# Nanobody mutations against a Eubacteriales helix-turn-helix transcriptional regulator

Target, a helix-turn-helix transcriptional regulator from Eubacteriales: MDKNFIRERITALRLKKGISEYKMSYDLGHSKNYINNIMNNDTLPALSELLYICEYFGISVSDFFEEEVENPVLVRKVTALAKELKEEDLNAVITVMEQLLKKKEQRQPR

Starting nanobody, numbered sequentially along the chain: QVQLVESGGGLVQAGGSLRLSCAASGSITDFNAMGWYRQAPGKQRELVAAIFRLGLIRYADSVKGRFTLSRDNAKNTVYLQMNSLKPEDTAVYYCNVSSSTDYWGQGTQVTVSS

Backbone model:
């Protein structure tokens, strides 16, 4: 995850709401160029500002950073179950996941 | 359409308090932010306080700890309680509701004498 991910995610969320960079900057309480500076310069929002950005879009911070996955409902269920497991049981699940990923690689032609 | 009507402004001595009200005449069903901006003569309009979509409130650094933003969803009304007022708080205060379209009140004058 790099600086481009944050810029790309902000842009995607902004375009989904149909708002300009100028309007978003102003709505957040910044100068008119705030969002434009994030997009075109080597700057990122401070962590505190990212919290306001997430609130502005109506999402959690974890949702902001969530990568798109093929099966989001199933991945969320796995995550929820994993949060309730003890370390040793979680390690066992990780081992199974690693074995499944290794099996997938062995199926691909060279 | 949404129309915003501000009230509660006026003249007050430094150290005093005012409570601003902003009543919406229509339904606000989808918003990004709502709250208050202010503009002093010869200056740009600046954020004072805003409540965002999920309920987090942001205050300008200059008013943090002195001003309190609140909302009464049942009455479609937003309030700004302004305590410990200073001469530098003198400005026209505007209610704002930001959605796909911006809605602004006509403004209410707040004057804080030294």
């Amino acid at each position: 995850m790099d600086k481009n991910f944050i810029r790309e995610r902000i842009t995607a969320l902004r375009l989904k709401k149909g708002i300009s960079e100028y309007k978003m900057s102003y709505d957040l309480g910044h100068s008119k160029n705030y969002i434009n500076n994030i997009m075109n310069n080597d700057t990122l929002p401070a962590l505190s500002e990212l919290l306001y950005i997430c609130e502005y879009f109506g999402i959690s911070v974890s949702d902001f950073f969530e990568e798109e996955v093929e099966n989001p409902v199933l991945v969320r269920k796995v995550t929820a179950l994993a949060k309730e497991l003890k370390e040793e049981d979680l390690n066992a699940v990780i081992t199974v996941m690693e074995q499944l990923l290794k099996k997938k690689e062995q199926r691909q032609p060279r | 359409q949404v129309q915003l009507v501000e009230s509660g402004g006026g003249l007050v001595q430094a150290g005093g308090s005012l409570r601003l009200s902003c009543a919406a005449s229509g339904s606000i069903t989808d918003f990004n932010a709502m709250g208050w901006y202010r503009q002093a003569p010869g200056k740009q309009r600046e954020l004072v306080a805003a409540i965002f979509r999920l309920g987090l409130i942001r205050y300008a650094d200059s008013v943090k700890g002195r001003f309190t933003l609140s909302r009464d969803n049942a009455k479609n009304t937003v309030y700004l309680q302004m305590n410990s007022l200073k001469p530098e708080d003198t400005a026209v205060y505007y209610c704002n509701v930001s959605s796909s379209t911006d809605y602004w009140g006509q403004g209410t004058q707040v004057t804080v004498s030294s």

All structures were predicted, and each mutation's effect was computed by comparing modelled interfaces rather than measured.

## N32T + R53D

N32T + R53D gave a predicted loss, and the candidate had no reliable binding pose. In CDR1, Asn32 had hydrogen-bonded to target Lys17 and packed against target Tyr56. In CDR2, Arg53 had rested on target Gly58, close to the like-charged Lys17. Reversing that charge looked favorable on paper but did not carry the pair.

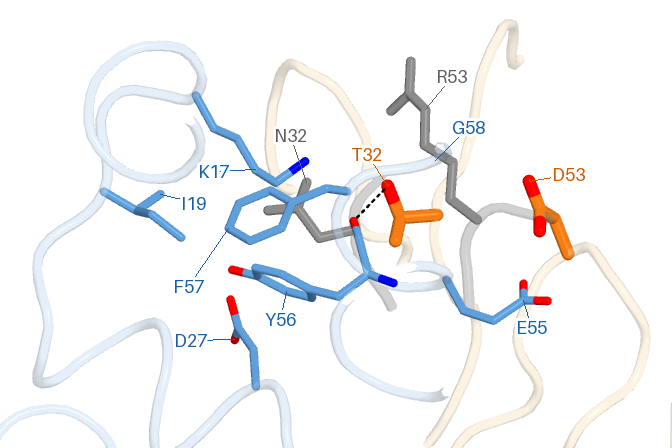
N32T + R53D near target Lys17, Tyr56 and Gly58, with old side chains gray, new ones orange and target residues blue. Only one of the repeated predictions is pictured each time, with dashes for its possible hydrogen bonds; a bond that most other predictions lack is treated as absent in the text.

## D30I + S98F

With D30I + S98F, computed binding went down. Asp30 had only grazed target Lys17, but Ser98 in CDR3 had hydrogen-bonded to target Lys23 and Asp27. Phenylalanine may have been too bulky there, though the model could not place the candidate with confidence.

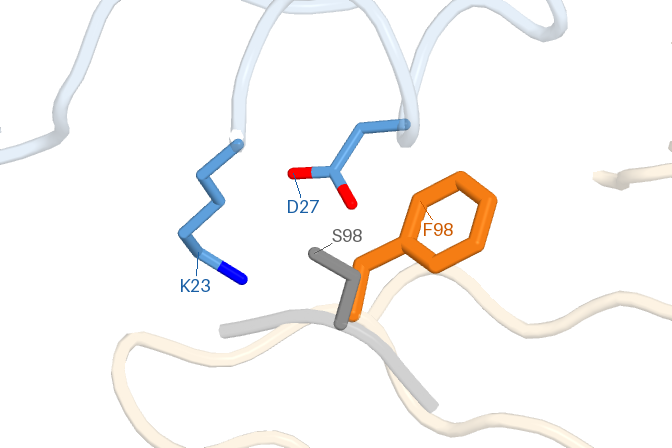
S98F overlaid on the baseline pose, beside target Lys23 and Asp27.

## F52M + S100R

F52M + S100R was predicted to be harmful and yielded no dependable complex. Phe52 in CDR2 had packed against target Leu28, Tyr52, Glu55 and Tyr56, a largely hydrophobic patch that probably suited a flat ring. Arg100 also added positive charge at a position that had skimmed target Lys23.

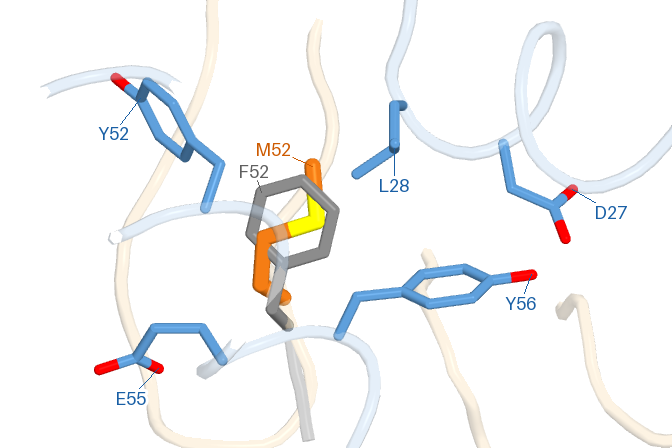
F52M among target Leu28, Tyr52, Glu55 and Tyr56.

## N32Y + S98A

N32Y + S98A produced a predicted gain and became the baseline. Tyr32 gave up the hydrogen bond to target Lys17 but packed against Lys17, Tyr56 and, newly, Ile19. Ala98 replaced serine's hydrogen bonds with packing on target Asp27. Nonpolar contact apparently compensated for the lost polar bonds, though neither mutation was tested alone.

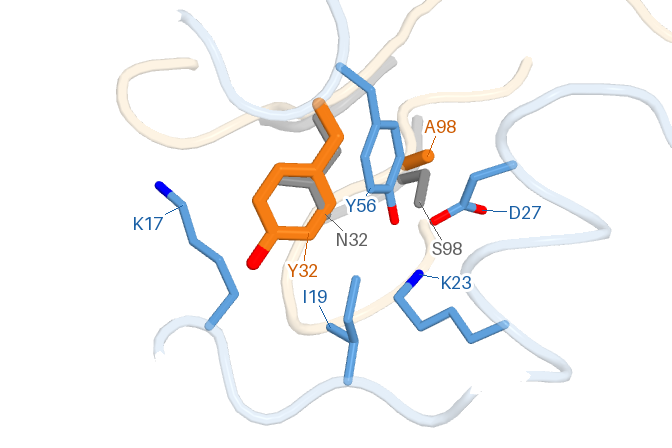
N32Y + S98A with target Lys17, Ile19, Lys23, Asp27 and Tyr56.

## Y32N + R53S

After Y32N + R53S, computed binding went up, and both mutations were carried forward. The restored Asn32 lost the packing on target Lys17 and Ile19 but hydrogen-bonded to the target's Tyr56 backbone. Ser53 bonded to the backbone of target Glu55 and Gly58, where a helix gives way to a loop. Arginine's likely repulsion from target Lys17 was gone, and binder Asp30 formed a salt bridge with that lysine.

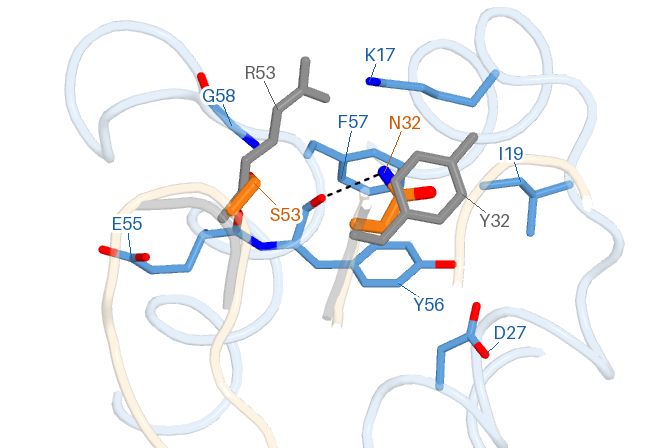
Y32N + R53S near target Lys17, Glu55, Tyr56 and Gly58.

## A98G + T101E

A98G + T101E brought a large predicted loss. Glycine lacks the methyl group that had packed on target Asp27, and it may also have loosened CDR3. Glu101, like the threonine before it, made only marginal contact with target Lys23, so its charge earned no salt bridge.

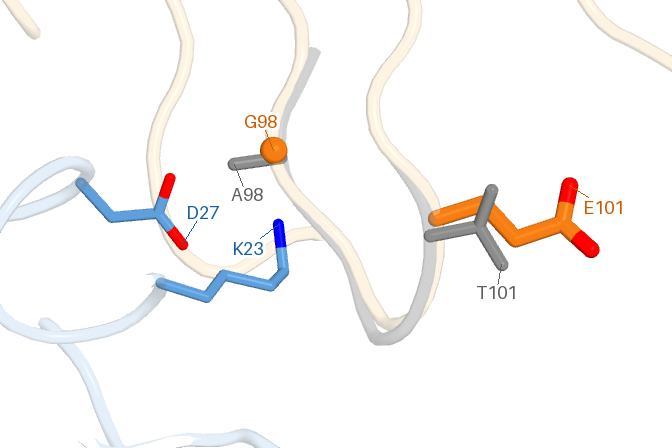
A98G + T101E beside target Lys23 and Asp27.

## F52L + S53V

For F52L + S53V, computed binding fell sharply and no credible pose remained. Leucine removed the binder's ring from the patch around target Tyr52 and Tyr56. Valine removed the hydroxyl from a residue that had bonded to the target backbone. Either change could have been responsible.

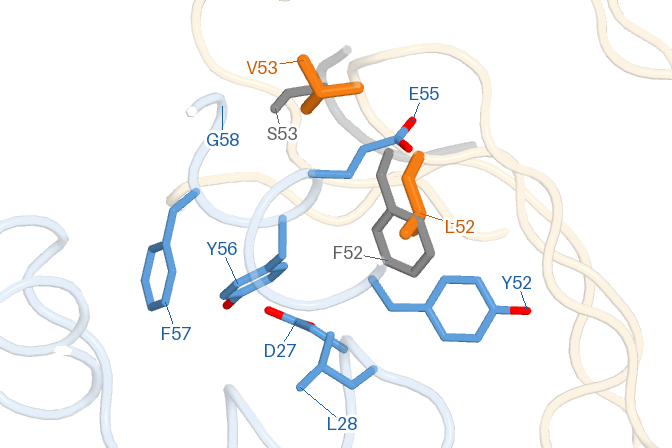
F52L + S53V with target Leu28, Tyr52, Glu55, Tyr56 and Gly58.

## D30W + A33R

D30W + A33R was predicted to be very harmful, leaving the binding mode unresolved. Tryptophan could not keep Asp30's salt bridge to target Lys17. Ala33 had lain at the edge of target Asp27, and although arginine offered a complementary charge, it may have fitted poorly.

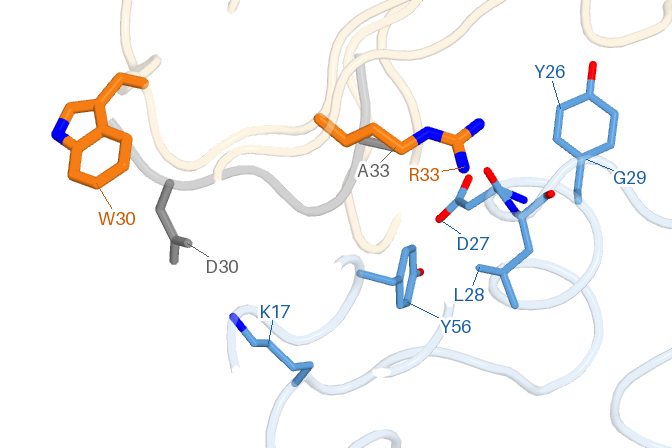
D30W + A33R overlaid on the baseline pose, near target Lys17 and Asp27.

## L56Y + D102N

L56Y + D102N led to a steep predicted loss, with no trustworthy pose. Leu56 in CDR2 had packed along the target helix at Leu51, Tyr52 and Glu55, where a rigid ring may not have fitted. Neutralizing Asp102 in CDR3 removed a like charge near target Asp27, but also the charge needed for its salt bridge to target Lys23.

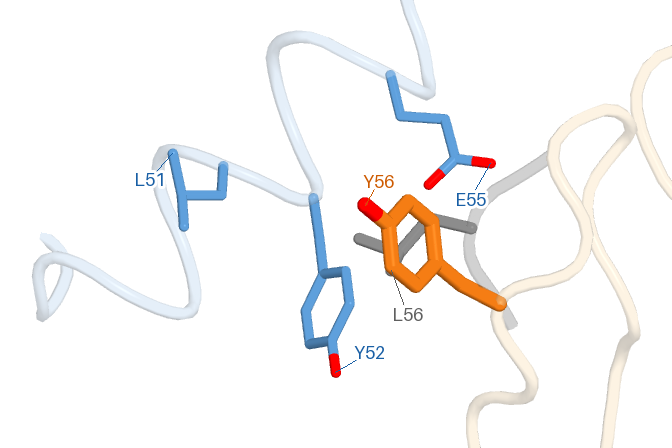
L56Y against target Leu51, Tyr52 and Glu55.

## A33D + F52N

With A33D + F52N, computed binding dropped heavily, and the nanobody could not be reliably placed. Asp33 put a negative charge at a position next to target Asp27. Asn52 substituted a small polar group for the ring that had covered target Leu28, Tyr52 and Tyr56. Both were plausible liabilities.

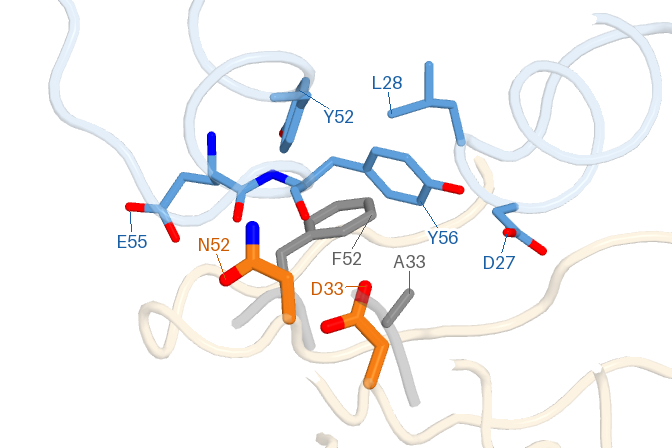
A33D + F52N overlaid on the baseline pose, with target Asp27, Leu28, Tyr52 and Tyr56.

## N32Y + A33Q

N32Y + A33Q was predicted to be helpful and set the next baseline. Tyr32 traded the bond to the target's Tyr56 backbone for packing across Lys17, Ile19, Lys23 and Tyr56. Gln33 reached further than alanine, packing on target Asp27 and hydrogen-bonding to its backbone. Together these contacts seemed to outweigh the loss of binder Asp30's salt bridge to target Lys17.

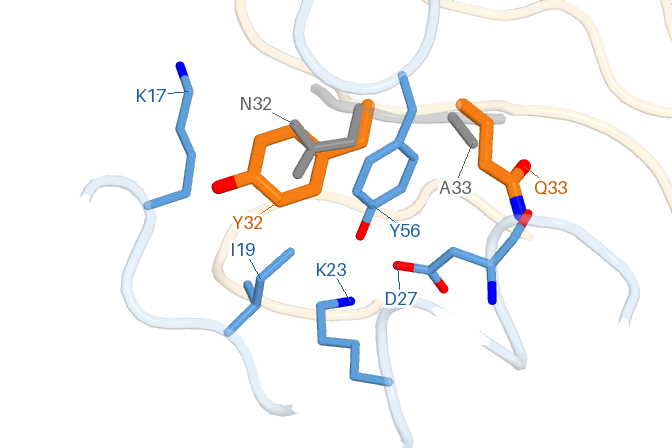
N32Y + A33Q with target Lys17, Ile19, Lys23, Asp27 and Tyr56.

## R58L + D102W

R58L + D102W caused a large predicted loss and left no convincing pose. Arg58 in CDR2 had formed a salt bridge with target Glu49, bonded to the Leu28 backbone and packed on Tyr52. Asp102 had paired with target Lys23. Hydrophobic replacements could sustain neither salt bridge, a likely reason for the result.

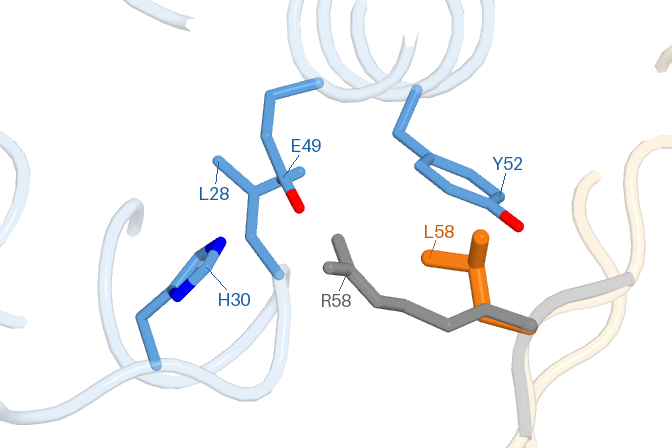
R58L overlaid on the baseline pose, among target Leu28, His30, Glu49 and Tyr52.

## F52M + S53N

On making F52M + S53N, computed binding went far down. Met52 still packed on target Tyr52 and Glu55 but lost Leu28 and Tyr56, suggesting that it could not cover the ring's footprint. Asn53 lost serine's bonds to the target backbone. Binder Tyr32 and Gln33 also lost packing on target Lys23 and Asp27, respectively. A new hydrogen bond from binder Arg58 to target His30 did not compensate.

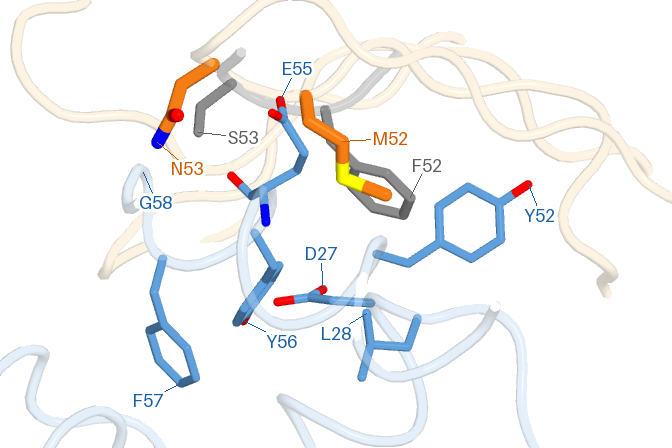
F52M + S53N with target Leu28, Tyr52, Glu55, Tyr56 and Gly58.

## R58D + A98N

R58D + A98N was predicted to be strongly harmful, and no pose was well supported. Aspartate reversed the charge facing target Glu49, probably turning attraction into repulsion. Asparagine added bulk and polarity where Ala98 had packed on target Asp27.

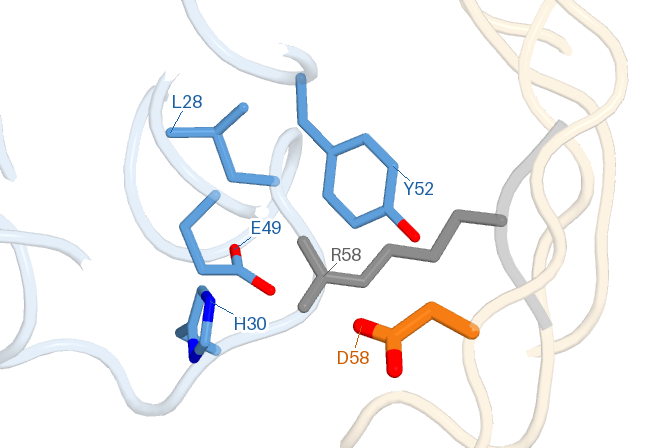
R58D near target Leu28, His30, Glu49 and Tyr52.

## F52Y + I57Q

The outcome for F52Y + I57Q was a predicted loss. The binder's new tyrosine kept phenylalanine's packing partners and added a hydrogen bond to the target's Asp27 backbone. Gln57 bonded through its own backbone to target Tyr52, which isoleucine had only brushed. However, binder Gln33 and Ala98 both stopped packing on Asp27, hinting that the added hydroxyl disturbed the fit there.

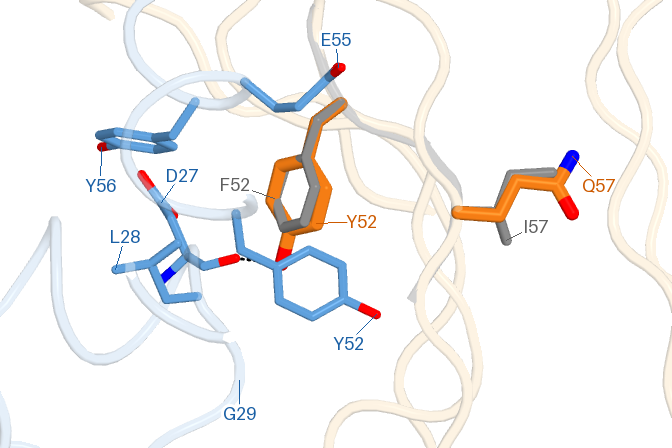
F52Y + I57Q with target Asp27, Leu28, Tyr52, Glu55 and Tyr56.

## F52W + L54R

With F52W + L54R, computed binding went down markedly, and the pose became uncertain. Tryptophan may have been too large for the site that held Phe52. Arginine put a charge where Leu54 in CDR2 had packed against target Glu55, Gly58 and Ile59.

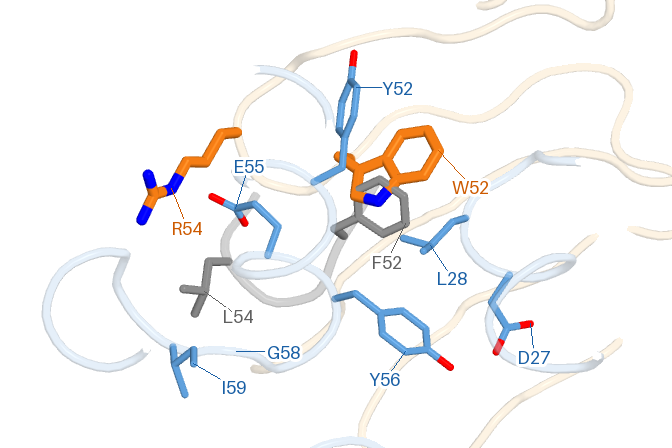
F52W + L54R near target Tyr52, Glu55, Tyr56, Gly58 and Ile59.

## S53Q + L56M

S53Q + L56M gave a predicted gain and was kept. Gln53 made a backbone-to-backbone hydrogen bond with target Glu55, bonded to the Tyr56 backbone and packed on Gly58, where serine had offered only hydrogen bonds. Met56 retained leucine's packing on target Leu51, Tyr52 and Glu55, and its backbone bond to Glu55. The contact changes pointed to Gln53, but the two effects were not separated.

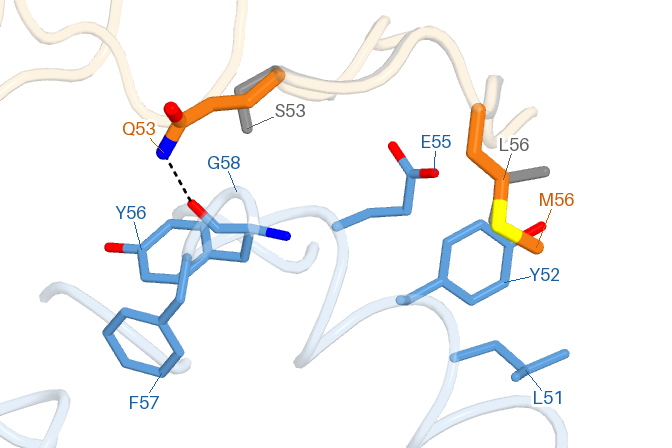
S53Q + L56M with target Leu51, Tyr52, Glu55, Tyr56 and Gly58.

## The resulting design

The best candidate carried N32Y + A33Q + R53Q + L56M + S98A relative to the start. Its computed binding was far better, and its modelled interface was of moderate confidence.

Final sequence: QVQLVESGGGLVQAGGSLRLSCAASGSITDFYQMGWYRQAPGKQRELVAAIFQLGMIRYADSVKGRFTLSRDNAKNTVYLQMNSLKPEDTAVYYCNVASSTDYWGQGTQVTVSS

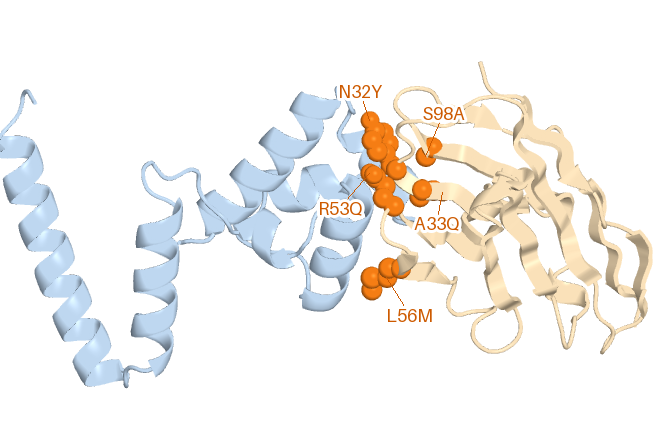
The final complex, with the target pale blue, the binder pale orange and side chains that differ from the start as orange spheres.

## What the predictions favored

The predictions favored a CDR2 fitted closely to the target helix carrying Tyr52, Glu55 and Tyr56. Binder Phe52 was central, and every candidate that replaced it lost computed binding, although each carried a second mutation. Position 53 did best with a neutral polar residue that bonded to the target backbone, as serine and glutamine did and asparagine did not. Leu54 and a leucine or methionine at 56 supplied nonpolar packing, while the backbone of binder residues 53 to 56 held target Glu55.

In CDR1, the best combination was Tyr32 across target Lys17, Ile19 and Tyr56, with Gln33 on target Asp27, although Asn32 also appeared in a predicted gain. Small, nonpolar Ala98 packed on the same aspartate. Binder Arg58 and Asp102 supplied salt bridges to target Glu49 and Lys23. Ser99 bonded through its backbone to target Lys23, and the untested framework residues Tyr37, Leu47 and Trp104 covered target Tyr26 and Gly29.

With the caution that all mutations came in pairs, the predictions argued against replacing Phe52, removing the charge at 58 or 102, or adding a charge at 33 or 54. They also disfavored a ring at 56, and glycine or bulkier residues in place of Ala98. Extra hydrogen bonds did not pay off in the models when packing on target Asp27 was lost.